Student: The target is holo-[acyl-carrier-protein] synthase from an unclassified member of candidate division Zixibacteria.

Target sequence: MIYSIGIDLIETDRVKKALEKWGDSFVDKILTPEEKKIFDTKEIKAPFLAGRFACKEAVIKALGEFLTERVPFRRIEILNDRYGKPVVSLDKTVLEKVPGKKIMISLTHERTMASAVAILTGE

Starting nanobody, numbered sequentially: QVQLVESGGGLVQSGDSLRLSCTASGRTSRLLYMGWYRQAPGKRRELVADIAIFGSLRYADSVKGRFTISRDNTKDTVYLQMNSLKPEDTAVYYCNALDERGLEQYWGKGTQVTVSS

Predicted starting complex, target first:
Amino acid sequence: MIYSIGIDLIETDRVKKALEKWGDSFVDKILTPEEKKIFDTKEIKAPFLAGRFACKEAVIKALGEFLTERVPFRRIEILNDRYGKPVVSLDKTVLEKVPGKKIMISLTHERTMASAVAILTGE
Amino acid sequence: QVQLVESGGGLVQSGDSLRLSCTASGRTSRLLYMGWYRQAPGKRRELVADIAIFGSLRYADSVKGRFTISRDNTKDTVYLQMNSLKPEDTAVYYCNALDERGLEQYWGKGTQVTVSS
Repeated sequence: MIYSIGIDLIETDRVKKALEKWGDSFVDKILTPEEKKIFDTKEIKAPFLAGRFACKEAVIKALGEFLTERVPFRRIEILNDRYGKPVVSLDKTVLEKVPGKKIMISLTHERTMASAVAILTGE
Repeated sequence: QVQLVESGGGLVQSGDSLRLSCTASGRTSRLLYMGWYRQAPGKRRELVADIAIFGSLRYADSVKGRFTISRDNTKDTVYLQMNSLKPEDTAVYYCNALDERGLEQYWGKGTQVTVSS
């Protein structure tokens, strides 16, 4: 069953400017420690960060009706499975608000934008 | 620690406008988003709007086109311009900020907005 859908779109250049201005302080607001390890391997960093931002915003939107406050980005983790597909992990404090449900995501980049969709599913 | 101070609430008639403001003080460098939630009696607290330090915006569907959020990063202040107010907008409006690294939510004391029919 599909319970909700969230979508987000972000200009990569806006993220690039924030990264140039605030550096690791900005990154640490968005990425988990495990995501930061991947980020550190990228030659072109802003597209990766913009993608994760868009994904986490889409997830938060998909969870919206179950939330009474904003979910911290660091309680949403996006890593890749062995096939390179992005997979969302939610901290247990977030999962408790949506028992028996899970999030599926898709992410794409086009020129200057990152876009993501998140779908809240379950039985 | 962060402190949030709100202003601008009040009693108005349907169709009127109000402008809310919220200023953050203290250790504000960890805040990515600031915004507004509202709670009517007997209802859940719900998002109204929020805005990131780099301009990314969110609006609840019920307020799109009527409410505008803006942010002045040099003053750590967010503004909510509320136009075409309806009785359904009657609620306590809370300023909210999130310390993304400390995983801590900060809330103002709330300001009452009452829209008479």

Tutor: The structures and binding effects here are model predictions, so experiments might show something different.

Student: Do the nanobody swaps Tyr33→Ser, Arg101→Asp and Leu103→Glu give the target a stronger partner?

Tutor: Yes, a stronger one is predicted, and this becomes the parent sequence. In CDR3, Arg101 lay against the target's Asp28 and Leu103 against its Pro72; now Asp101 and Glu103 form salt bridges with its Lys29 and Arg74. In CDR1, Ser33 gives up tyrosine's contacts with target Phe53, Glu57 and Phe73, but hydrogen-bonds to Arg70. Acids plausibly suit this basic surface, though the three swaps share the credit.

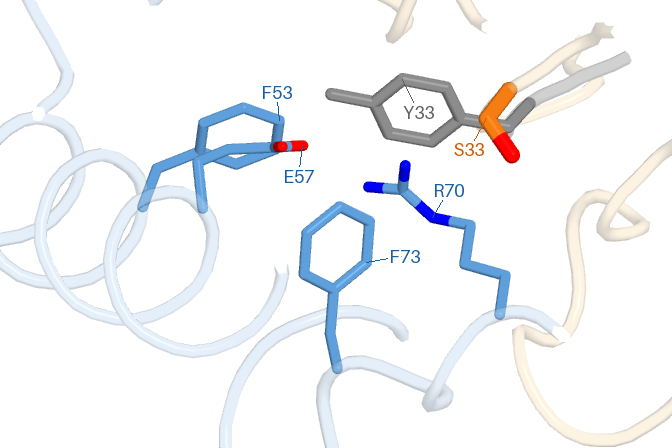
Tyr33→Ser beside target Phe53, Glu57, Arg70 and Phe73, with the old side chain gray, the new one orange and the target blue. Only one of the repeated predictions is pictured each time, with dashes for its possible hydrogen bonds; the text counts only contacts that most of the models share.

Student: Is Ile53→Phe, in CDR2, an improvement or a regression?

Tutor: A predicted regression, so the parent sequence stands. Isoleucine touches the target's Trp22, Phe26 and Phe53. The new ring keeps the first two but loses target Phe53, so it may fit this aromatic patch less well.

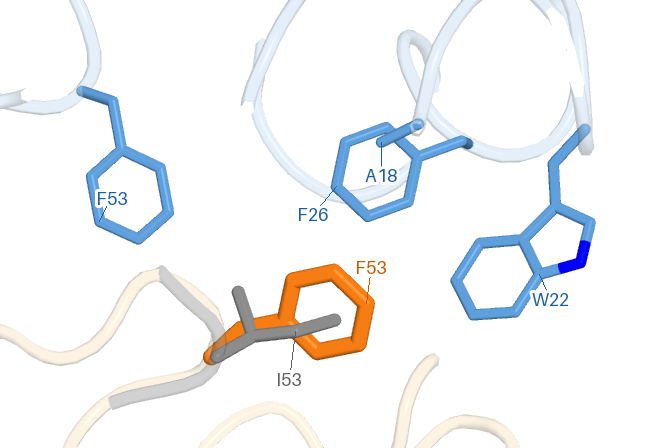
Ile53→Phe with target Ala18, Trp22, Phe26 and Phe53.

Student: Does Phe54→Trp strengthen or weaken the complex?

Tutor: It weakens the modelled complex greatly. This CDR2 phenylalanine nestles among the target's helical residues Arg14, Val15, Ala18, Phe26 and Phe53. Tryptophan keeps the backbone hydrogen bond to Arg14 and reaches Leu49, but stops packing against Arg14. The pocket may be too snug for the larger ring.

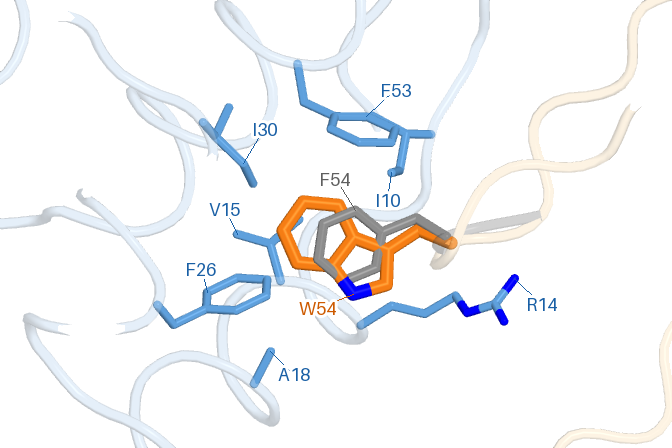
Phe54→Trp among target Ile10, Arg14, Val15, Ala18, Phe26, Ile30 and Phe53.

Student: Would the nanobody bind better or worse after Gln105→His?

Tutor: Better, by prediction, and His105 joins the parent sequence. Both CDR3 side chains lie against Arg70 in a target loop and hydrogen-bond to its backbone. Histidine also rests on neighbouring Glu69, so its flat ring may cover the loop more fully. The binder's Leu32 also regains contact with target Phe26 and Lys29.

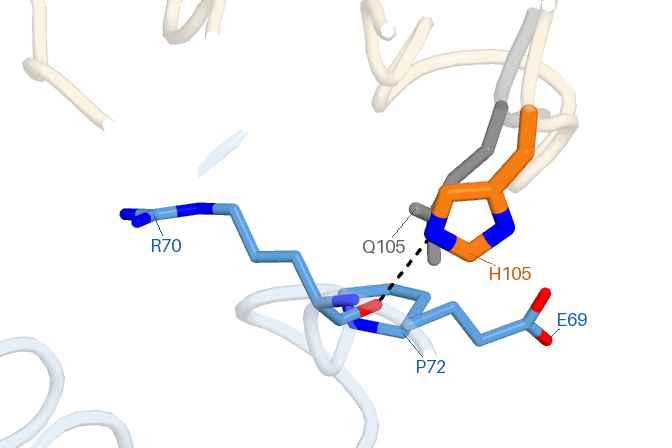
Gln105→His beside target Glu69, Arg70 and Pro72.

Student: Could Leu98→Val cost the binder some grip?

Tutor: Yes, the predicted grip loosens sharply. From CDR3, leucine reaches the target's Arg70 and Pro72, whereas valine only grazes Arg70. It is still hydrophobic, but apparently too short.

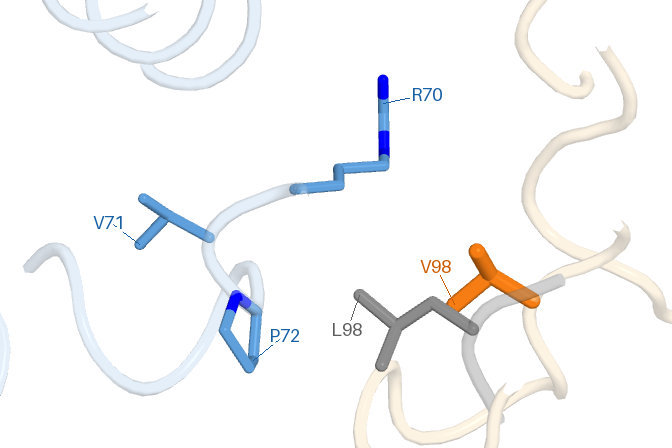
Leu98→Val near target Arg70, Val71 and Pro72.

Student: Should I expect Ser56→Lys, Arg58→Tyr and Glu100→Trp to boost binding?

Tutor: No, expect a steep decline. In CDR2, Lys56 replaces serine's hydrogen bond to target Asp8 with a salt bridge, and Tyr58 removes a positive charge near target Arg70. But in CDR3, Trp100 keeps only the contact with target Lys29, losing glutamate's packing on Pro72 and Phe73 and its hydrogen bonds to Phe73 and Arg74. That loss could outweigh the gains, though no swap is isolated.

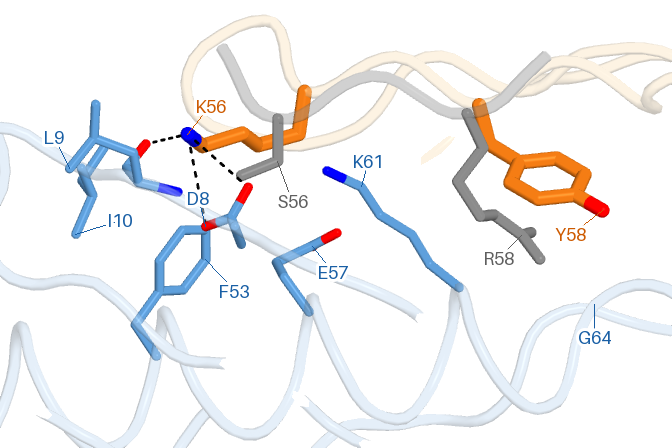
Ser56→Lys and Arg58→Tyr with target Asp8, Leu9, Ile10, Phe53, Glu57, Lys61 and Gly64.

Student: Do Ser29→Lys, Arg30→Asn and Phe54→Tyr make a stronger partner than the parent sequence?

Tutor: No, a far weaker one is predicted, with no reliable binding arrangement. In CDR1, Ser29 has no lasting target contact and Arg30 leans on the target's Trp22, while Phe54 fills the hydrophobic pocket. Adding a hydroxyl there is a suspect, but this mutant cannot separate the causes.

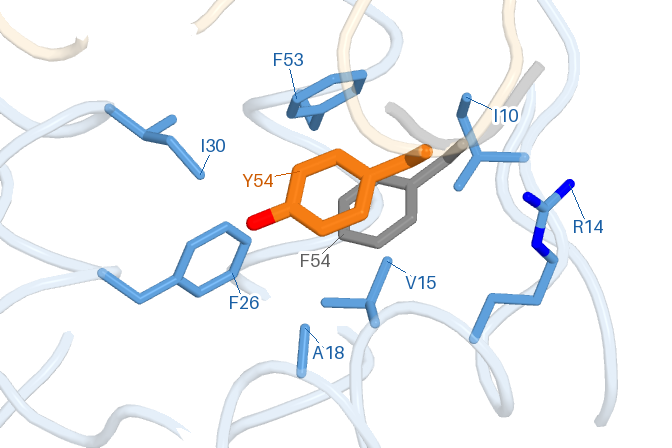
Phe54→Tyr, overlaid on the earlier design's pose, with target Ile10, Arg14, Val15, Ala18, Phe26, Ile30 and Phe53.

Student: Are Phe54→Arg, Gly55→Asp and Ser56→Tyr together an improvement or a regression?

Tutor: A large predicted regression, again without a trustworthy pose. These CDR2 swaps replace the pocket-filling ring with a charge, put an acid where glycine skims target Arg14, and add bulk where serine bonds to target Asp8. Any of them might disrupt the fit.

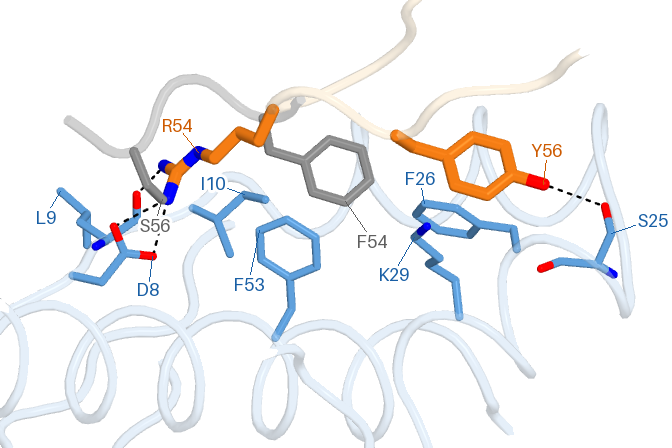
Phe54→Arg and Ser56→Tyr with target Asp8, Leu9, Ile10, Ser25, Phe26, Lys29 and Phe53.

Student: Does Glu103→Pro strengthen or weaken the complex?

Tutor: It weakens it severely in the prediction. Glutamate rests on the target's Pro72 and pairs with Arg74 and Arg75; proline makes no lasting contact. The binder's Glu104 picks up Pro72 and Arg75, apparently without compensating. Proline may also distort CDR3.

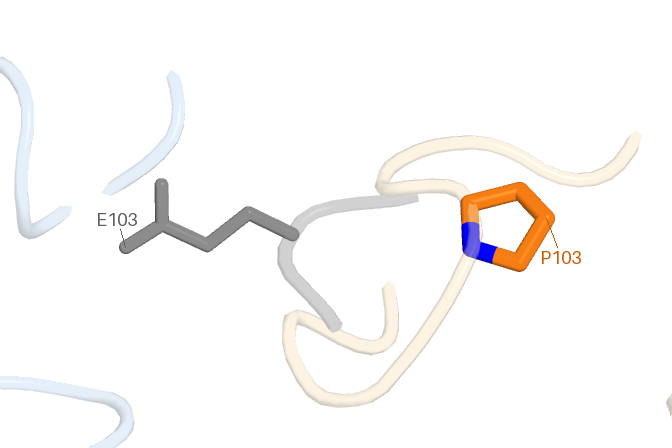
Glu103→Pro, with the old binder overlaid on the new pose and no target residue near enough to draw.

Student: Would binding be better or worse after Asp101→Asn?

Tutor: Much worse, the predictions say. Asparagine reduces the salt bridge with target Lys29 to a hydrogen bond and loses the backbone bond to Arg74. The two side chains are nearly the same size, which suggests the charge matters.

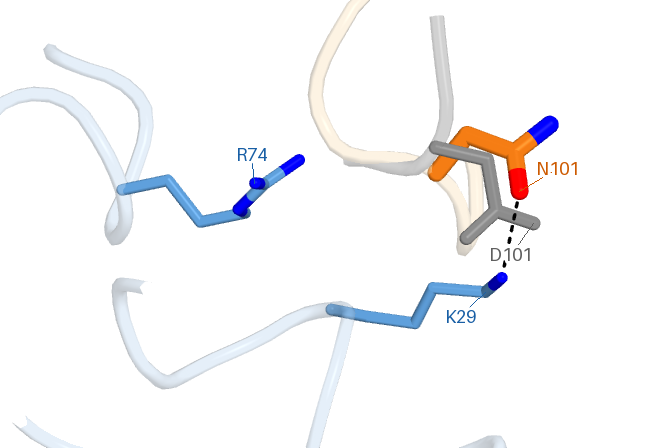
Asp101→Asn with target Lys29 and Arg74.

Student: Could Ser29→Thr, Asp50→Ser and Ser56→Glu loosen the grip?

Tutor: Yes, the predicted grip is far looser, and no dependable pose emerges. Ser29 has no steady partner to lose, but Asp50 in CDR2 supplies a salt bridge to target Arg70. Glu56 would also bring an acid near the target's Asp8 and Glu57. Either charge change could be responsible.

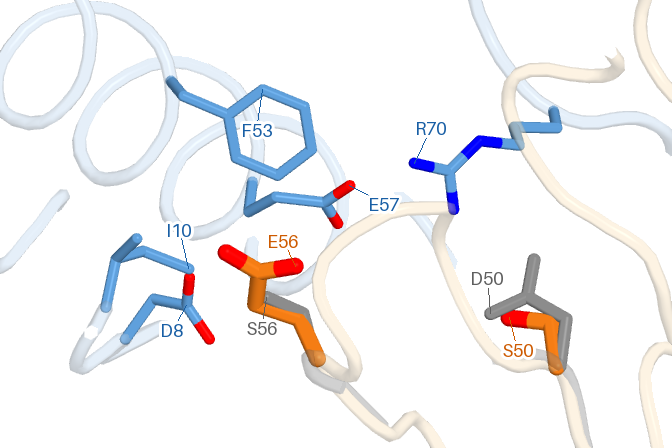
Ser56→Glu and Asp50→Ser, overlaid on the earlier design's pose, with target Asp8, Ile10, Phe53, Glu57 and Arg70.

Student: Should I expect a boost from Ser33→Arg, Ile53→Lys and Asp101→Phe?

Tutor: No, expect a heavy decline, with no convincing placement on the target. Arg33 would face the target's Arg70, Lys53 would bring charge to the patch around its Trp22, and Phe101 cannot form a salt bridge with its Lys29. All look unfavorable, but their shares are unknown.

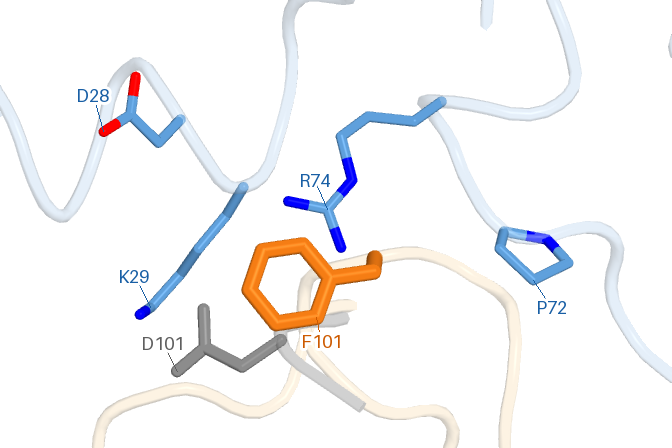
Asp101→Phe, overlaid on the earlier design's pose, with target Asp28, Lys29, Pro72 and Arg74.

Student: Does Phe54→Val give the target a stronger partner?

Tutor: No, a much weaker one is predicted. Valine still touches the target's Phe26 and Phe53, but loses Ile10, Arg14, Val15 and Ala18, along with the backbone hydrogen bond. It probably leaves the pocket underfilled.

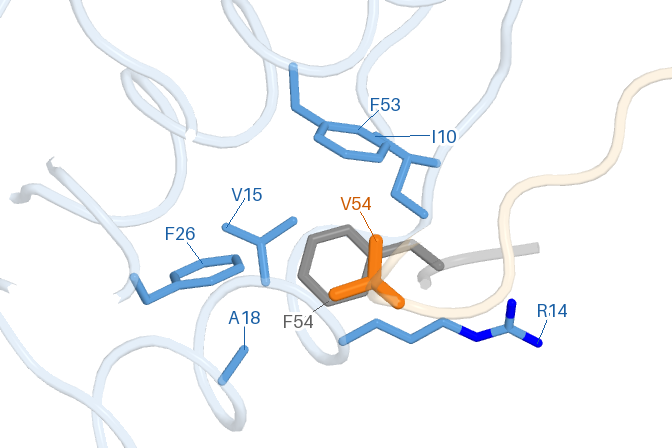
Phe54→Val with target Ile10, Arg14, Val15, Ala18, Phe26 and Phe53.

Student: With His105 now present, is Ile53→Phe an improvement or a regression?

Tutor: Neither; it is predicted to perform on par, and isoleucine stays. The ring keeps target Trp22 but loses target Phe53 and the backbone bond to Arg14. The contacts don't explain why the earlier penalty disappears.

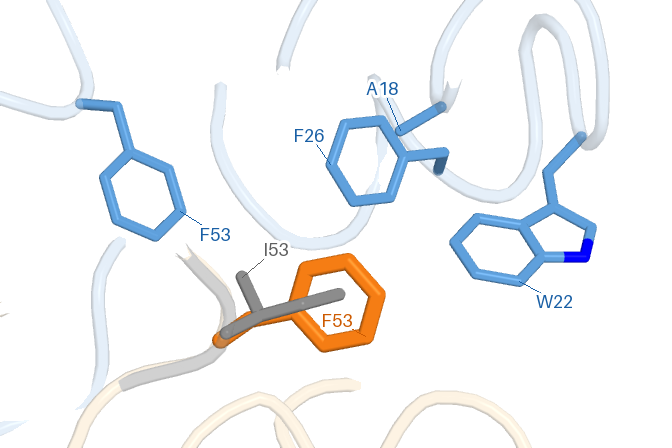
Ile53→Phe beside target Ala18, Trp22, Phe26 and Phe53.

Student: Does Phe54→Tyr alone strengthen or weaken the complex?

Tutor: It weakens the predicted complex drastically, leaving no reliable pose. So this swap could by itself account for the earlier result with Ser29→Lys and Arg30→Asn. The pocket lined by the target's Ile10, Val15 and Phe26 may lack room or a bonding partner for the hydroxyl.

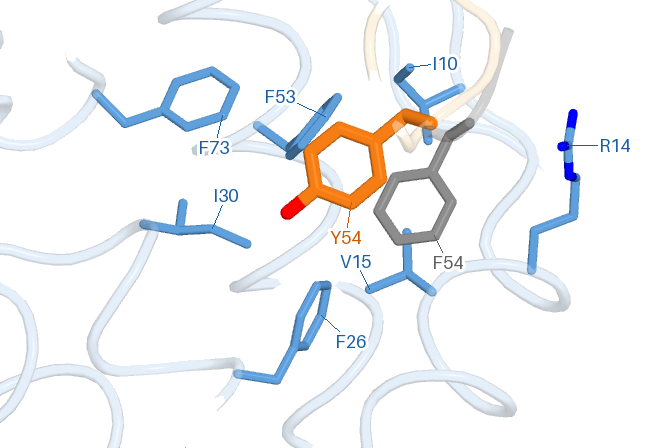
Phe54→Tyr, overlaid on the earlier design's pose, with target Ile10, Arg14, Val15, Phe26, Ile30, Phe53 and Phe73.

Student: Would the nanobody bind better or worse after Arg30→Gly?

Tutor: Better, according to the model, so Gly30 enters the parent sequence. Arginine's contact with target Trp22 goes, and glycine merely brushes Lys29. The contacts don't explain the gain, though shedding a positive charge near that lysine, or freeing the CDR1 backbone, might help.

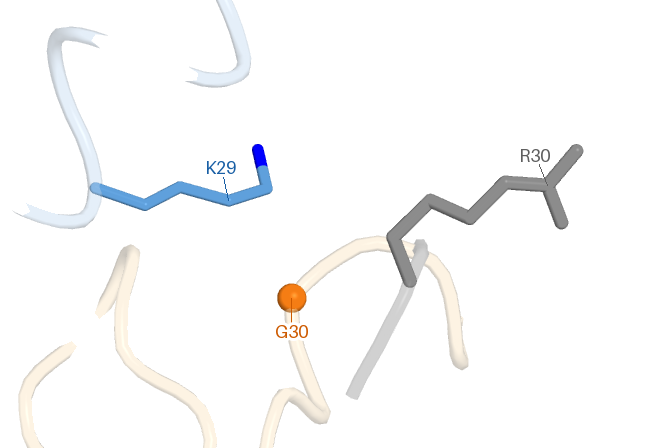
Arg30→Gly near target Lys29, with the old binder overlaid on the new pose.

Student: On this parent sequence, could Ile53→Phe cost some grip?

Tutor: No, the predicted grip stays about the same, and the swap is not kept. The ring touches target Trp22 and Phe26 but gives up target Phe53 and the backbone bond to Arg14, perhaps an even trade.

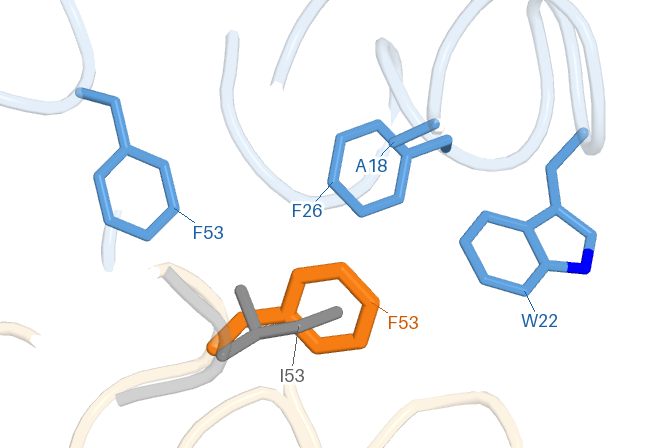
Ile53→Phe near target Ala18, Trp22, Phe26 and Phe53.

Student: Should I expect Ala52→Gly, Ile53→Phe and Leu57→Thr to boost binding?

Tutor: No, expect little change, so the parent sequence stands. The binder's Phe53 makes the same trade. Its CDR2 neighbours barely engage the target before or after: position 52 skims Glu57 and Arg70, and position 57 skims Lys61. That may be why they tolerate these swaps.

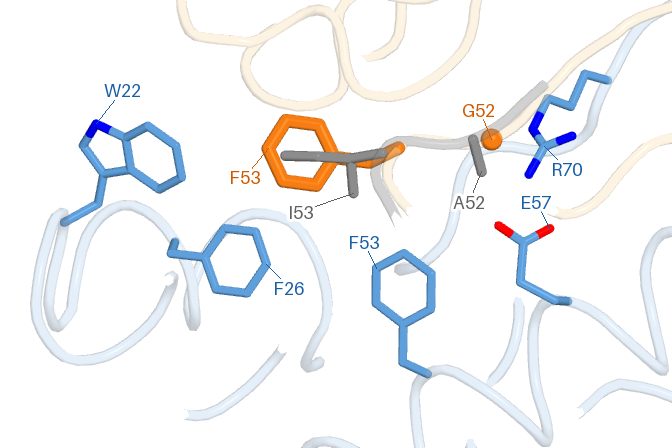
Ile53→Phe and Ala52→Gly with target Trp22, Phe26, Phe53, Glu57 and Arg70.

Student: Do Gly30→Gln, Leu98→Met and Asp101→Gln make a stronger partner?

Tutor: No, a weaker one is predicted. Gln30 gains contacts with target Trp22 and Lys29 and a hydrogen bond to Ser25. However, Met98 keeps target Pro72 while losing Arg70, and Gln101 forfeits the salt bridge to Lys29. Those losses echo the single swaps at 98 and 101, though neither can be blamed alone here.

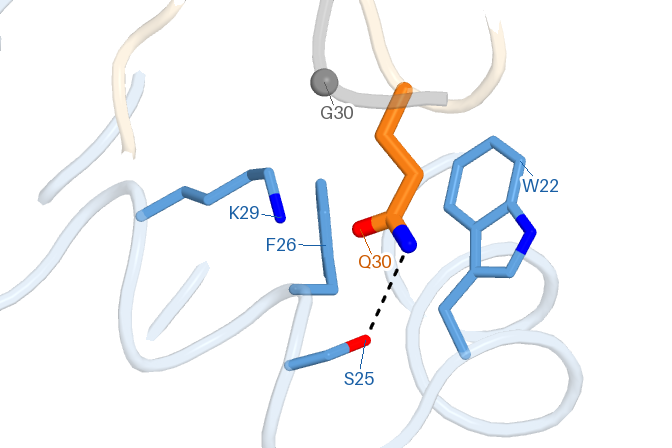
Gly30→Gln with target Trp22, Ser25, Phe26 and Lys29, the old binder overlaid on the new pose.

Student: Which design comes out best overall?

Tutor: The one carrying Arg30→Gly, Tyr33→Ser, Arg101→Asp, Leu103→Glu and Gln105→His. It is predicted to bind far better than the start, with a confidently modelled interface.

Final sequence: QVQLVESGGGLVQSGDSLRLSCTASGRTSGLLSMGWYRQAPGKRRELVADIAIFGSLRYADSVKGRFTISRDNTKDTVYLQMNSLKPEDTAVYYCNALDEDGEEHYWGKGTQVTVSS

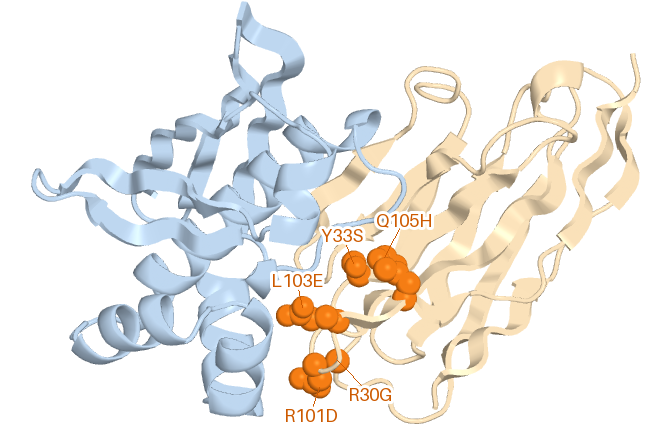
The whole final complex, with the target pale blue, the binder pale orange and side chains that differ from the start as orange spheres.

Student: What does this target want from a binder?

Tutor: The predictions favor phenylalanine at binder position 54, in the pocket formed by the target's Arg14, Val15, Ala18, Phe26 and Phe53. Beside it, a hydrophobic residue suits binder position 53, where phenylalanine at best matches isoleucine.

They also favor acids facing the target's basic residues: Asp101 for Lys29, and Glu103 for Arg74 and Arg75. The binder's Asp50, paired with Arg70, and Glu100, bonded to Phe73 and Arg74, look worth keeping, though they change only alongside other swaps. Along the target loop from Glu69 to Pro72, the preferred binder residues are leucine at 98 and histidine at 105. In CDR1, glycine is favored at 30, and serine at 33 is part of a favorable combination.

The predictions argue against making position 54 larger, smaller or more polar, shortening 98, neutralizing 101 or putting proline at 103.